# Editing a two-helix grip on a cyanobacterial DUF3143 protein

On one helix of this target sits a glutamate, a negative charge at the edge of a largely greasy patch. A binder here has to satisfy that charge while also covering the leucines, proline and valine around it. The target is a DUF3143 domain-containing protein from Cyanobacteriota, and the binder is a minibinder of 87 residues.

Target sequence: MNFPSADTPLYNHPLPLIEEWLDNLGCKQDPEELHCWSIETPQWQAKIALDVEEITVSYLNAGDNNGDLTRSFPYSLSREDIEAAVFSGP

Starting binder sequence: SLKESLEELEKEIENINEDQFPEIMRKLYKFYREIYKEAEKGGAEVEELKKILKEVIREVKEKMKEFSEDFDKAIPRVLLIENFLKQ

This is the structural model for those sequences.
């Protein structure tokens, strides 16, 4: 797949490339809510939503009292910045 | 057909209110996926479908500006679909 450079803002990517990027990182797309993705690593698991105005990540059981920890990222961040921020874990 | 469904969505957008916006965005994503599938199969209607979806997206953006004083910023997920359509 022909990706823009990693320092390109995410909003300058065609949606199929963002979907391929998430798939390559080990995420699985929700078949019913197509903007929703999930990933499970040995150390943590998360739900990633490509929301209309921002990307929302919820790390399961990573918050207080084993609640979820949620973070949001603007699409104006580069692909490499979002990748580092999200996939480093909670 | 997919073309007829897109044209119906276009008419629906003219009369929506803010409460219906999440449903419209879900429909846009599904239409993008269907057109992407048709493009992968080399379907004969892909370019016409892309043209219609591009016009629907333009109308969604105009309608979003009507919903809120603070709705001047780009709607990034819509832009991702636009970038697919420019290919």
């Amino acid at each position: 797949m022909n990706f823009p450079s990693a320092d390109t803002p995410l909003y300058n990517h065609p949606l199929p490339l963002i979907e391929e990027w998430l798939d390559n990182l080990g995420c699985k797309q929700d078949p019913e809510e197509l903007h929703c993705w999930s990933i499970e690593t040995p150390q943590w698991q998360a739900k990633i939503a490509l929301d209309v105005e921002e990307i929302t990540v919820s790390y399961l059981n990573a918050g207080d009292n084993n609640g979820d920890l949620t973070r949001s990222f603007p699409y104006s961040l580069s692909r490499e910045d979002i990748e580092a921020a999200v996939f480093s874990g909670p | 057909s997919l073309k007829e469904s897109l044209e119906e969505l276009e008419k629906e957008i003219e009369n929506i209110n803010e409460d219906q916006f999440p449903e419209i965005m879900r429909k846009l994503y599904k239409f993008y996926r269907e057109i992407y599938k048709e493009a992968e199969k080399g379907g004969a209607e892909v370019e016409e479908l892309k043209k219609i979806l591009k016009e629907v997206i333009r109308e969604v953006k105009e309608k979003m500006k009507e919903f809120s004083e603070d709705f001047d910023k780009a709607i990034p997920r819509v832009l991702l679909i636009e970038n697919f359509l420019k290919q």

The glutamate is the target's E19. In the starting model, three residues on the binder's helix 2 reached it: Y29 and Y32 by hydrogen bonds, and R33 by a salt bridge. The binder's helix 4 lay across another part of the site, where L80 covered the target's Y11, L15, I18 and Y75, and R77 lay beside V52. Every structure and outcome described here was computed by a model, and none was measured in an experiment.

Edits were tried one after another, each on the template, meaning the best design so far.

## Y29R

The first design replaced the tyrosine at position 29, in the middle of the binder's helix 2. Y29 lay against the target's L15, L34 and H35, and its side chain hydrogen-bonded to E19 and to the backbone of L34. Arginine is also long and can form hydrogen bonds, and its positive charge might be expected to suit E19.

The edit was predicted to be badly damaging, and the template stayed as it was. The model could not place R29 with confidence, so its new contacts are unknown. A likely reason is the loss of the aromatic ring, which had covered greasy target residues while its hydroxyl served the polar ones.

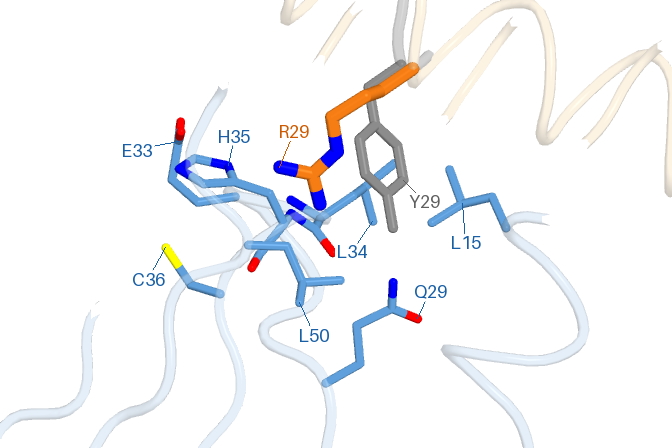
Y29R laid onto the earlier design's pose, with the old side chain in gray, the new one in orange and target residues L15, Q29, E33, L34, H35, C36 and L50 in blue. Dashes in these pictures mark polar contacts in a single prediction; some don't hold up in repeat predictions, and the text doesn't count them.

## R77L

The next design changed position 77, near the start of the binder's helix 4. R77 touched the target's H35, L50, D51 and V52, and its side chain hydrogen-bonded to the backbone of L50. Its own backbone also paired with that of V52. Leucine would give up both the charge and the side-chain hydrogen bond.

This design was predicted to bind more tightly than the starting one, and R77L was carried forward into the template. L77 kept the backbone pairing with V52 and rested on V52 alone. Nearby, the binder's R26 now touched H35, and N83 reached H13. The gain probably reflects a greasy side chain meeting a greasy valine, with no charge to bury.

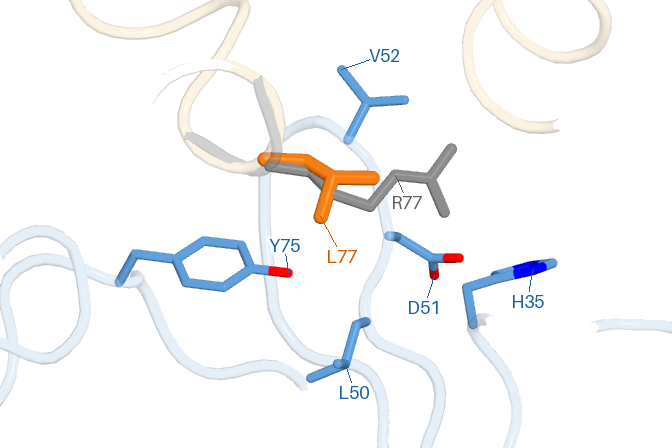
R77L, with target residues H35, L50, D51, V52 and Y75.

## K73S and L80M

Two edits came together here. K73, in the loop before helix 4, had no steady contact with the target, and serine replaced its long charged chain with a small polar one. L80, on helix 4, sat on the target's Y11, L15, I18 and Y75, and its backbone hydrogen-bonded with that of L15. Methionine is also greasy, but unbranched and more flexible.

Predicted affinity rose by a large margin, and both edits joined the template. M80 touched the same four residues as L80 and kept the backbone bond, while S73 still made no steady contact. The binder's I81 gained a contact with L15, and N83 lost its contacts with H13. These contacts do not account for so large a gain. Methionine's flexibility may have let it fit the pocket better, but the pair was never separated, so the credit can't be assigned.

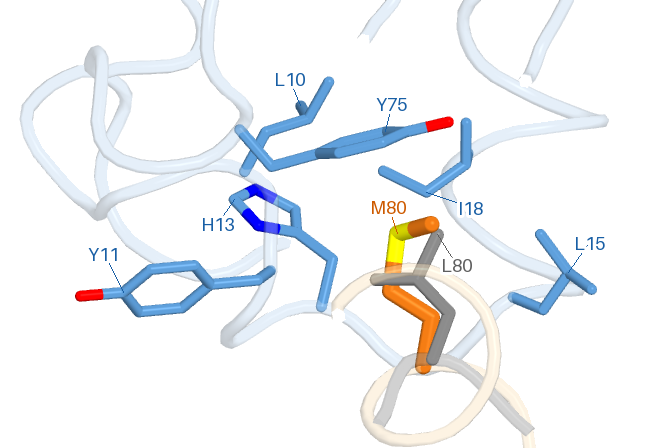
L80M, with target residues L10, Y11, H13, L15, I18 and Y75.

## A74K and L79Q

The next design again carried two edits. A74, in the loop before helix 4, made no steady contact, and lysine gave it a long positive chain. L79, on helix 4, rested on the target's Y11, and glutamine exchanged its greasy side chain for a polar one of similar length.

The pair was predicted to be advantageous, and both edits were carried forward. Q79 still lay on Y11, and its side chain now hydrogen-bonded to the backbone of Y11 and to N12. K74 made no steady contact. N83 regained its contacts with H13, while the binder's F21 lost V52. Glutamine's new hydrogen bonds are a plausible source of the gain, though a contribution from K74 cannot be excluded.

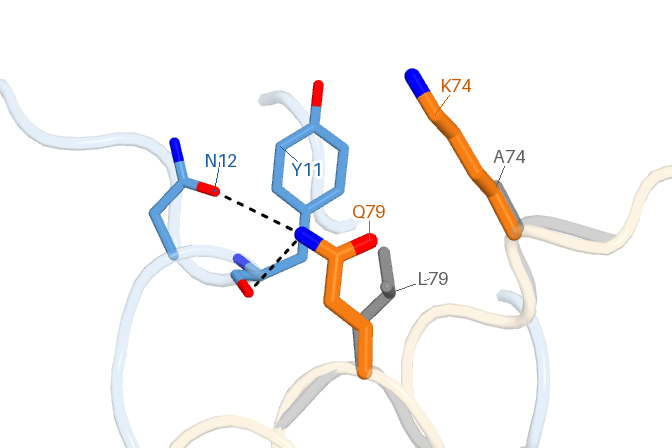
L79Q and A74K, with target residues Y11 and N12.

## E47K and M80P

This design paired a charge reversal with a change at the center of the helix 4 contact. E47, on helix 3, had no steady contact with the target. M80 covered Y11, L15, I18 and Y75, and proline would put a short, rigid ring in its place.

The design was predicted to bind more weakly, so the template did not change. P80 still touched Y11, L15 and I18 and kept the backbone bond to L15, but it lost Y75. Around it, P76 also lost Y75 and L77 lost V52. Proline is rigid and tends to disturb helices, which may explain the shift, although E47K was changed at the same time.

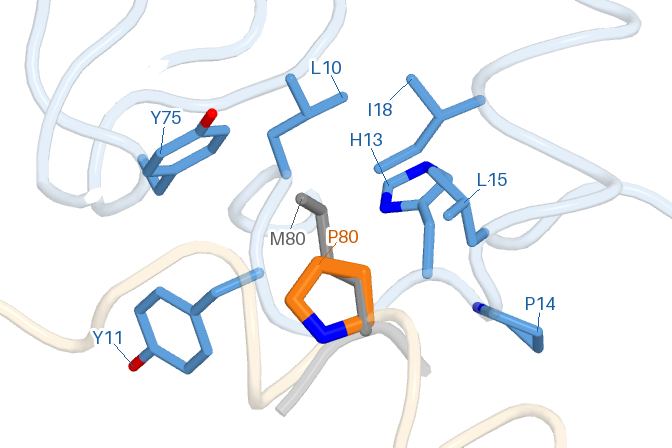
M80P, with target residues L10, Y11, H13, P14, L15, I18 and Y75.

## Q20E and I75A

Here the edits fell on Q20, in helix 2 with no steady target contact, and on I75, in the loop before helix 4, which only grazed the target's V52. Glutamate added a negative charge at position 20, and alanine cut the side chain at 75 down to a stub.

Neither gain nor loss of note was predicted, and the template was kept. A75 grazed V52 much as I75 had, and the binder's F21, K74 and L77 picked up small contacts with V52, E53 and L15 respectively. I75 had little contact to lose, which probably explains why trimming it was tolerated.

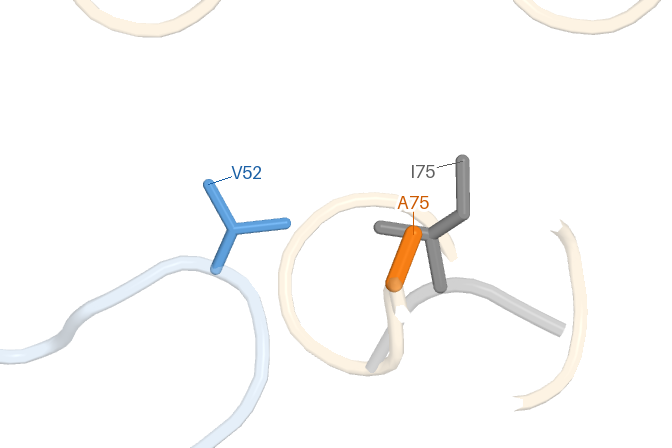
I75A, with target residue V52.

## Y29E

Position 29 came up again, this time with a negative side chain. In the current template, Y29 touched the target's L15, E19, L34 and H35 and hydrogen-bonded to E19. Glutamate is shorter, has no ring and carries the same charge as E19.

Predicted affinity fell steeply, and the template stood. E29 kept only L15. The binder's Y32 let go of E19 and hydrogen-bonded to the backbone of L15 instead, and the backbone pairing between L77 and V52 was lost. Repulsion between two negative charges may have contributed, but Y29R had also failed with a positive charge. What both variants lacked was tyrosine's aromatic ring.

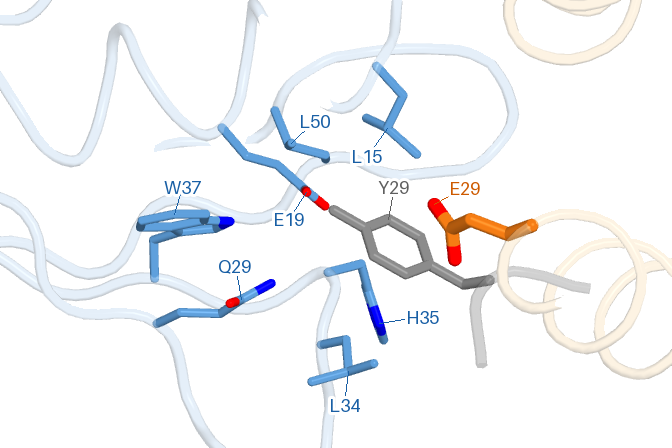
Y29E, with target residues L15, E19, Q29, L34, H35, W37 and L50.

## L77K and I81Y

Two helix 4 residues changed in this design. L77 rested on the target's V52 and paired with its backbone, and lysine would bring a positive charge back to that spot. I81 touched L15, and tyrosine would be larger and partly polar.

The design was predicted to bind far more weakly, and it was not carried forward. Neither new side chain could be placed with confidence. Lysine's charge is a poor match for a valine, and the bulkier Y81 may have crowded its surroundings, but the two effects cannot be told apart.

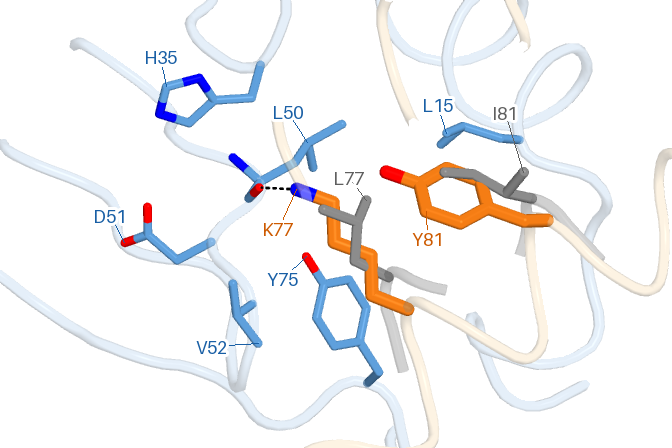
L77K and I81Y, with target residues L15, H35, L50, D51, V52 and Y75.

## E14K

E14 lies on the binder's helix 1, with no steady contact with the target. Lysine reversed its charge.

The predicted affinity barely moved, and the template was retained. K14 made no steady contact either, which fits a position away from the interface.

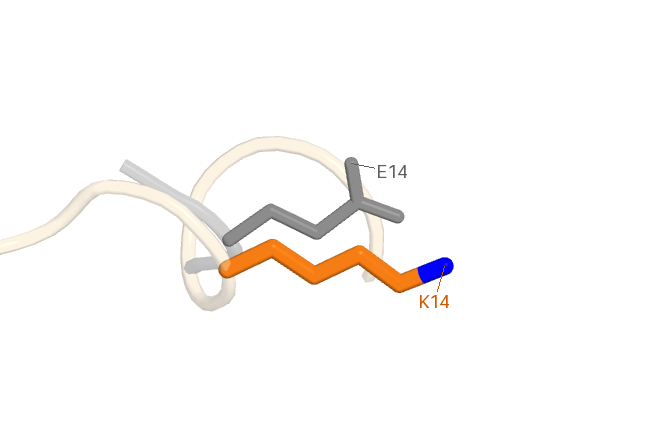
E14K, with no target residue close enough to be drawn.

## L77I and M80I

This design put isoleucine at both main helix 4 positions. L77 held V52 through its side chain and backbone, while M80 covered Y11, L15, I18 and Y75. Isoleucine is as greasy as leucine but branches right beside the backbone.

The pair was predicted to be severely damaging, and the template remained in place. I77 kept V52 and its backbone pairing and even added L50. I80 lost Y75 but kept its other contacts, and I81 lost L15. These modest changes do not explain the size of the drop. The different shape of isoleucine may matter, but the design does not show at which position.

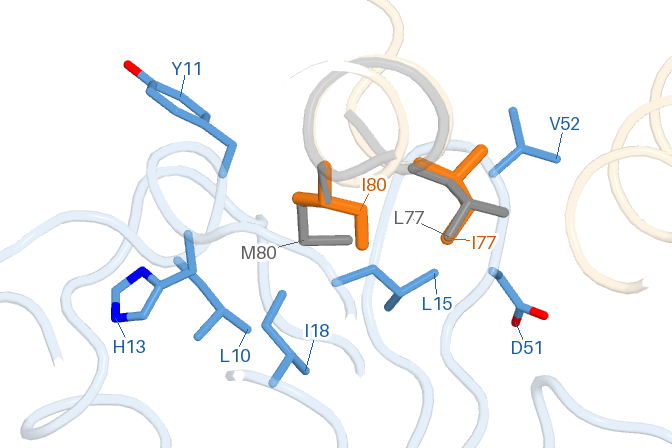
M80I and L77I, with target residues L10, Y11, H13, L15, I18, D51 and V52.

## P76N and F84Y

The edits here sat at either end of helix 4's contact. P76, at the start of the helix, rested on the target's E53 and Y75, and asparagine offered a polar side chain. F84, further along, covered P16, and tyrosine added a hydroxyl to its ring.

The design was predicted to bind more weakly, leaving the template unchanged. N76 traded E53 for Y11, kept Y75, and gained a hydrogen bond between its backbone and that of V52. Y84 kept P16 and added M1. Q79 lost its hydrogen bond to N12, which may be part of the cost, but most of the listed contacts survived and do not settle the matter.

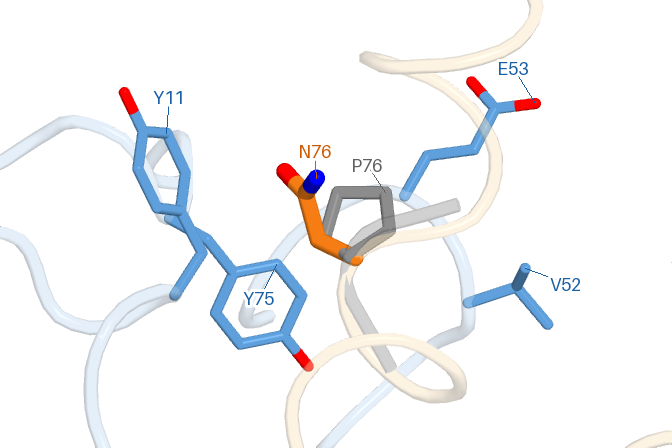
P76N, with target residues Y11, V52, E53 and Y75.

## M64K and P76N

P76N returned with a different partner. M64, on helix 3, had no steady target contact, and lysine made it positively charged. P76 still rested on E53 and Y75 in the template.

This combination was predicted to be strongly damaging, and it was set aside. K64 only grazed E53, while N76 made the same contacts as before, including the backbone bond with V52. The interface does not explain the fall. M64 may have supported the binder's own fold, where a charge would be unwelcome, but that is a guess.

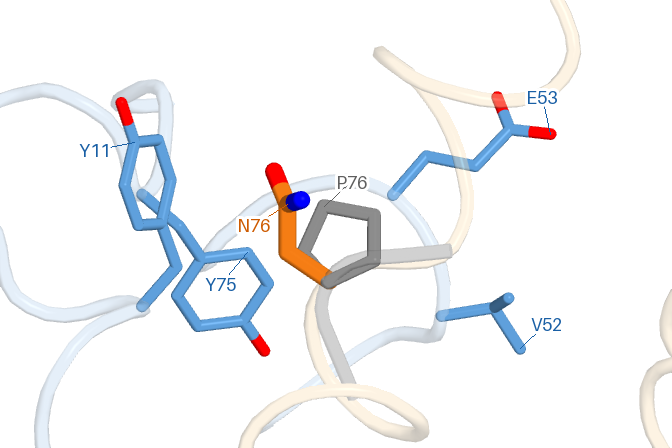
P76N, with target residues Y11, V52, E53 and Y75.

## I75A

This design tested I75A alone, without Q20E. The loop isoleucine grazed V52, and alanine would leave little side chain.

The edit was predicted to be tolerated, with no meaningful change, and the template stayed. A75 still grazed V52, and F21, K74 and L77 gained the same small contacts as before. The side chain at 75 seems to contribute little.

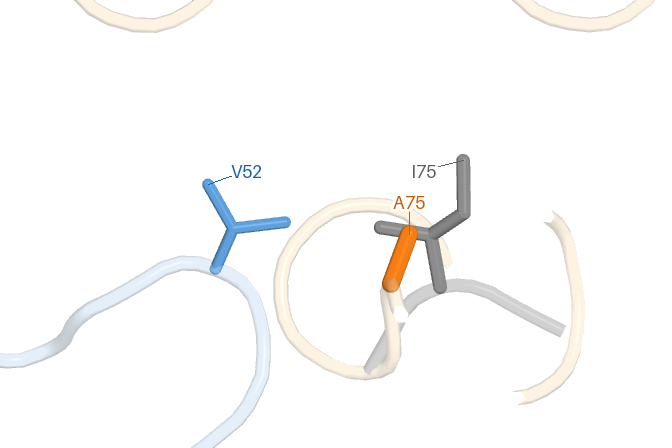
I75A, with target residue V52.

## R26A

R26, on helix 2, lay against the target's H35. Alanine removed both its length and its charge.

Predicted affinity held about level, so the template was kept. A26 made no steady contact, while L77 picked up L15. The contact with H35 was probably worth little, as arginine and histidine have no strong charge attraction.

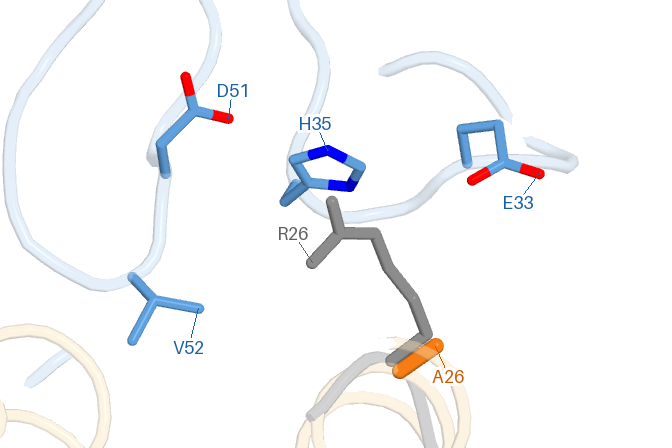
R26A, with target residues E33, H35, D51 and V52.

## M25F and R26N

Two neighbors on helix 2 changed together. M25 rested on V52, and phenylalanine would keep the contact greasy but make it aromatic. R26 touched H35, and asparagine is shorter and uncharged.

The outcome was again close to even, and the template was not replaced. F25 still covered V52, while N26 only grazed E33 and H35. One greasy side chain had replaced another at 25, which probably explains why that edit was tolerated.

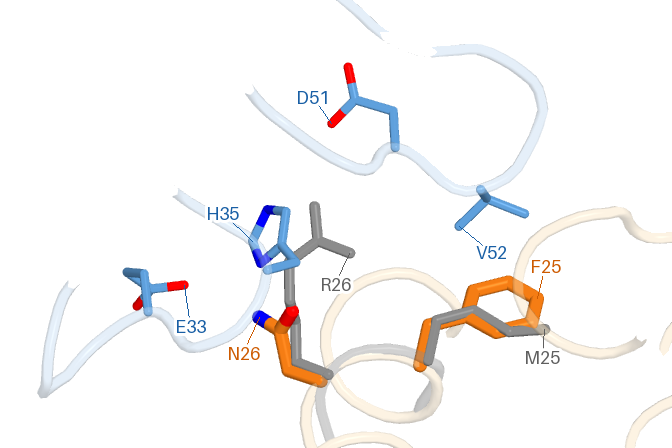
R26N and M25F, with target residues E33, H35, D51 and V52.

## E40L and M80I

This design combined E40L, on helix 2 away from steady target contact, with M80I. Leucine replaced a charge with a greasy side chain, and isoleucine took over the position covering Y11, L15, I18 and Y75.

The design was predicted to bind far more weakly, and the template stood. Neither new side chain could be placed with confidence, so contacts offer no explanation. M80I had now appeared in two poor designs, each time with a partner, which raises suspicion without proving the case.

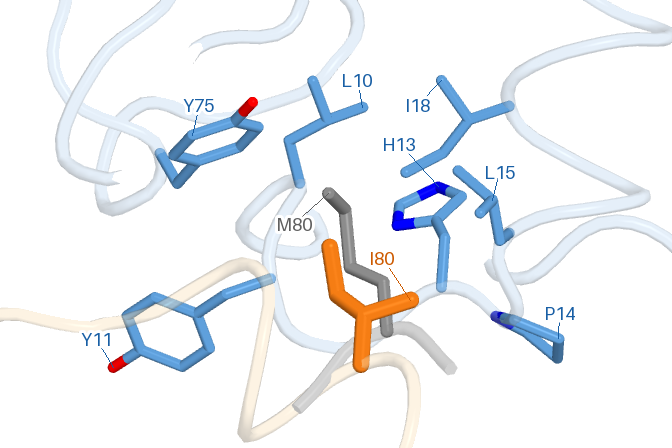
M80I, with target residues L10, Y11, H13, P14, L15, I18 and Y75.

## The best design

The best design overall was the template set by A74K and L79Q. It carries R77L, K73S, L80M, A74K and L79Q, and it is predicted to bind far more tightly than the starting binder.

Final binder sequence: SLKESLEELEKEIENINEDQFPEIMRKLYKFYREIYKEAEKGGAEVEELKKILKEVIREVKEKMKEFSEDFDSKIPLVQMIENFLKQ

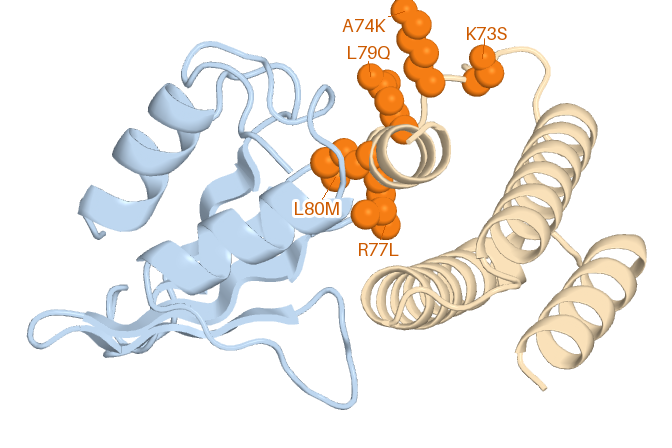
The whole final complex, with the target in pale blue, the binder in pale orange and the side chains that differ from the start as orange spheres.

## What this target wants from a binder

The predictions favor a tyrosine at binder position 29, where an aromatic ring can cover L15, L34 and H35 while the hydroxyl group serves E19. Charged replacements of either sign were predicted to be very costly. Y32 and R33 also hold E19 in the model, but neither was tested.

Beside V52, position 77 favors leucine over the original arginine. Lysine and isoleucine both appeared there in much weaker designs, though always with a second edit. At position 80, which faces Y11, L15, I18 and Y75, a flexible, greasy methionine belongs to the best design. Proline and isoleucine are best avoided there, with the caution that neither was tried alone. At 79, a glutamine that can hydrogen-bond near Y11 and N12 looks favorable, and proline at 76 looks safer than asparagine, again from paired edits.

Positions 25, 26 and 75 tolerated change, so they leave room for other needs. Contact alone is an incomplete guide: some designs kept most of their contacts and were still predicted to bind much more weakly.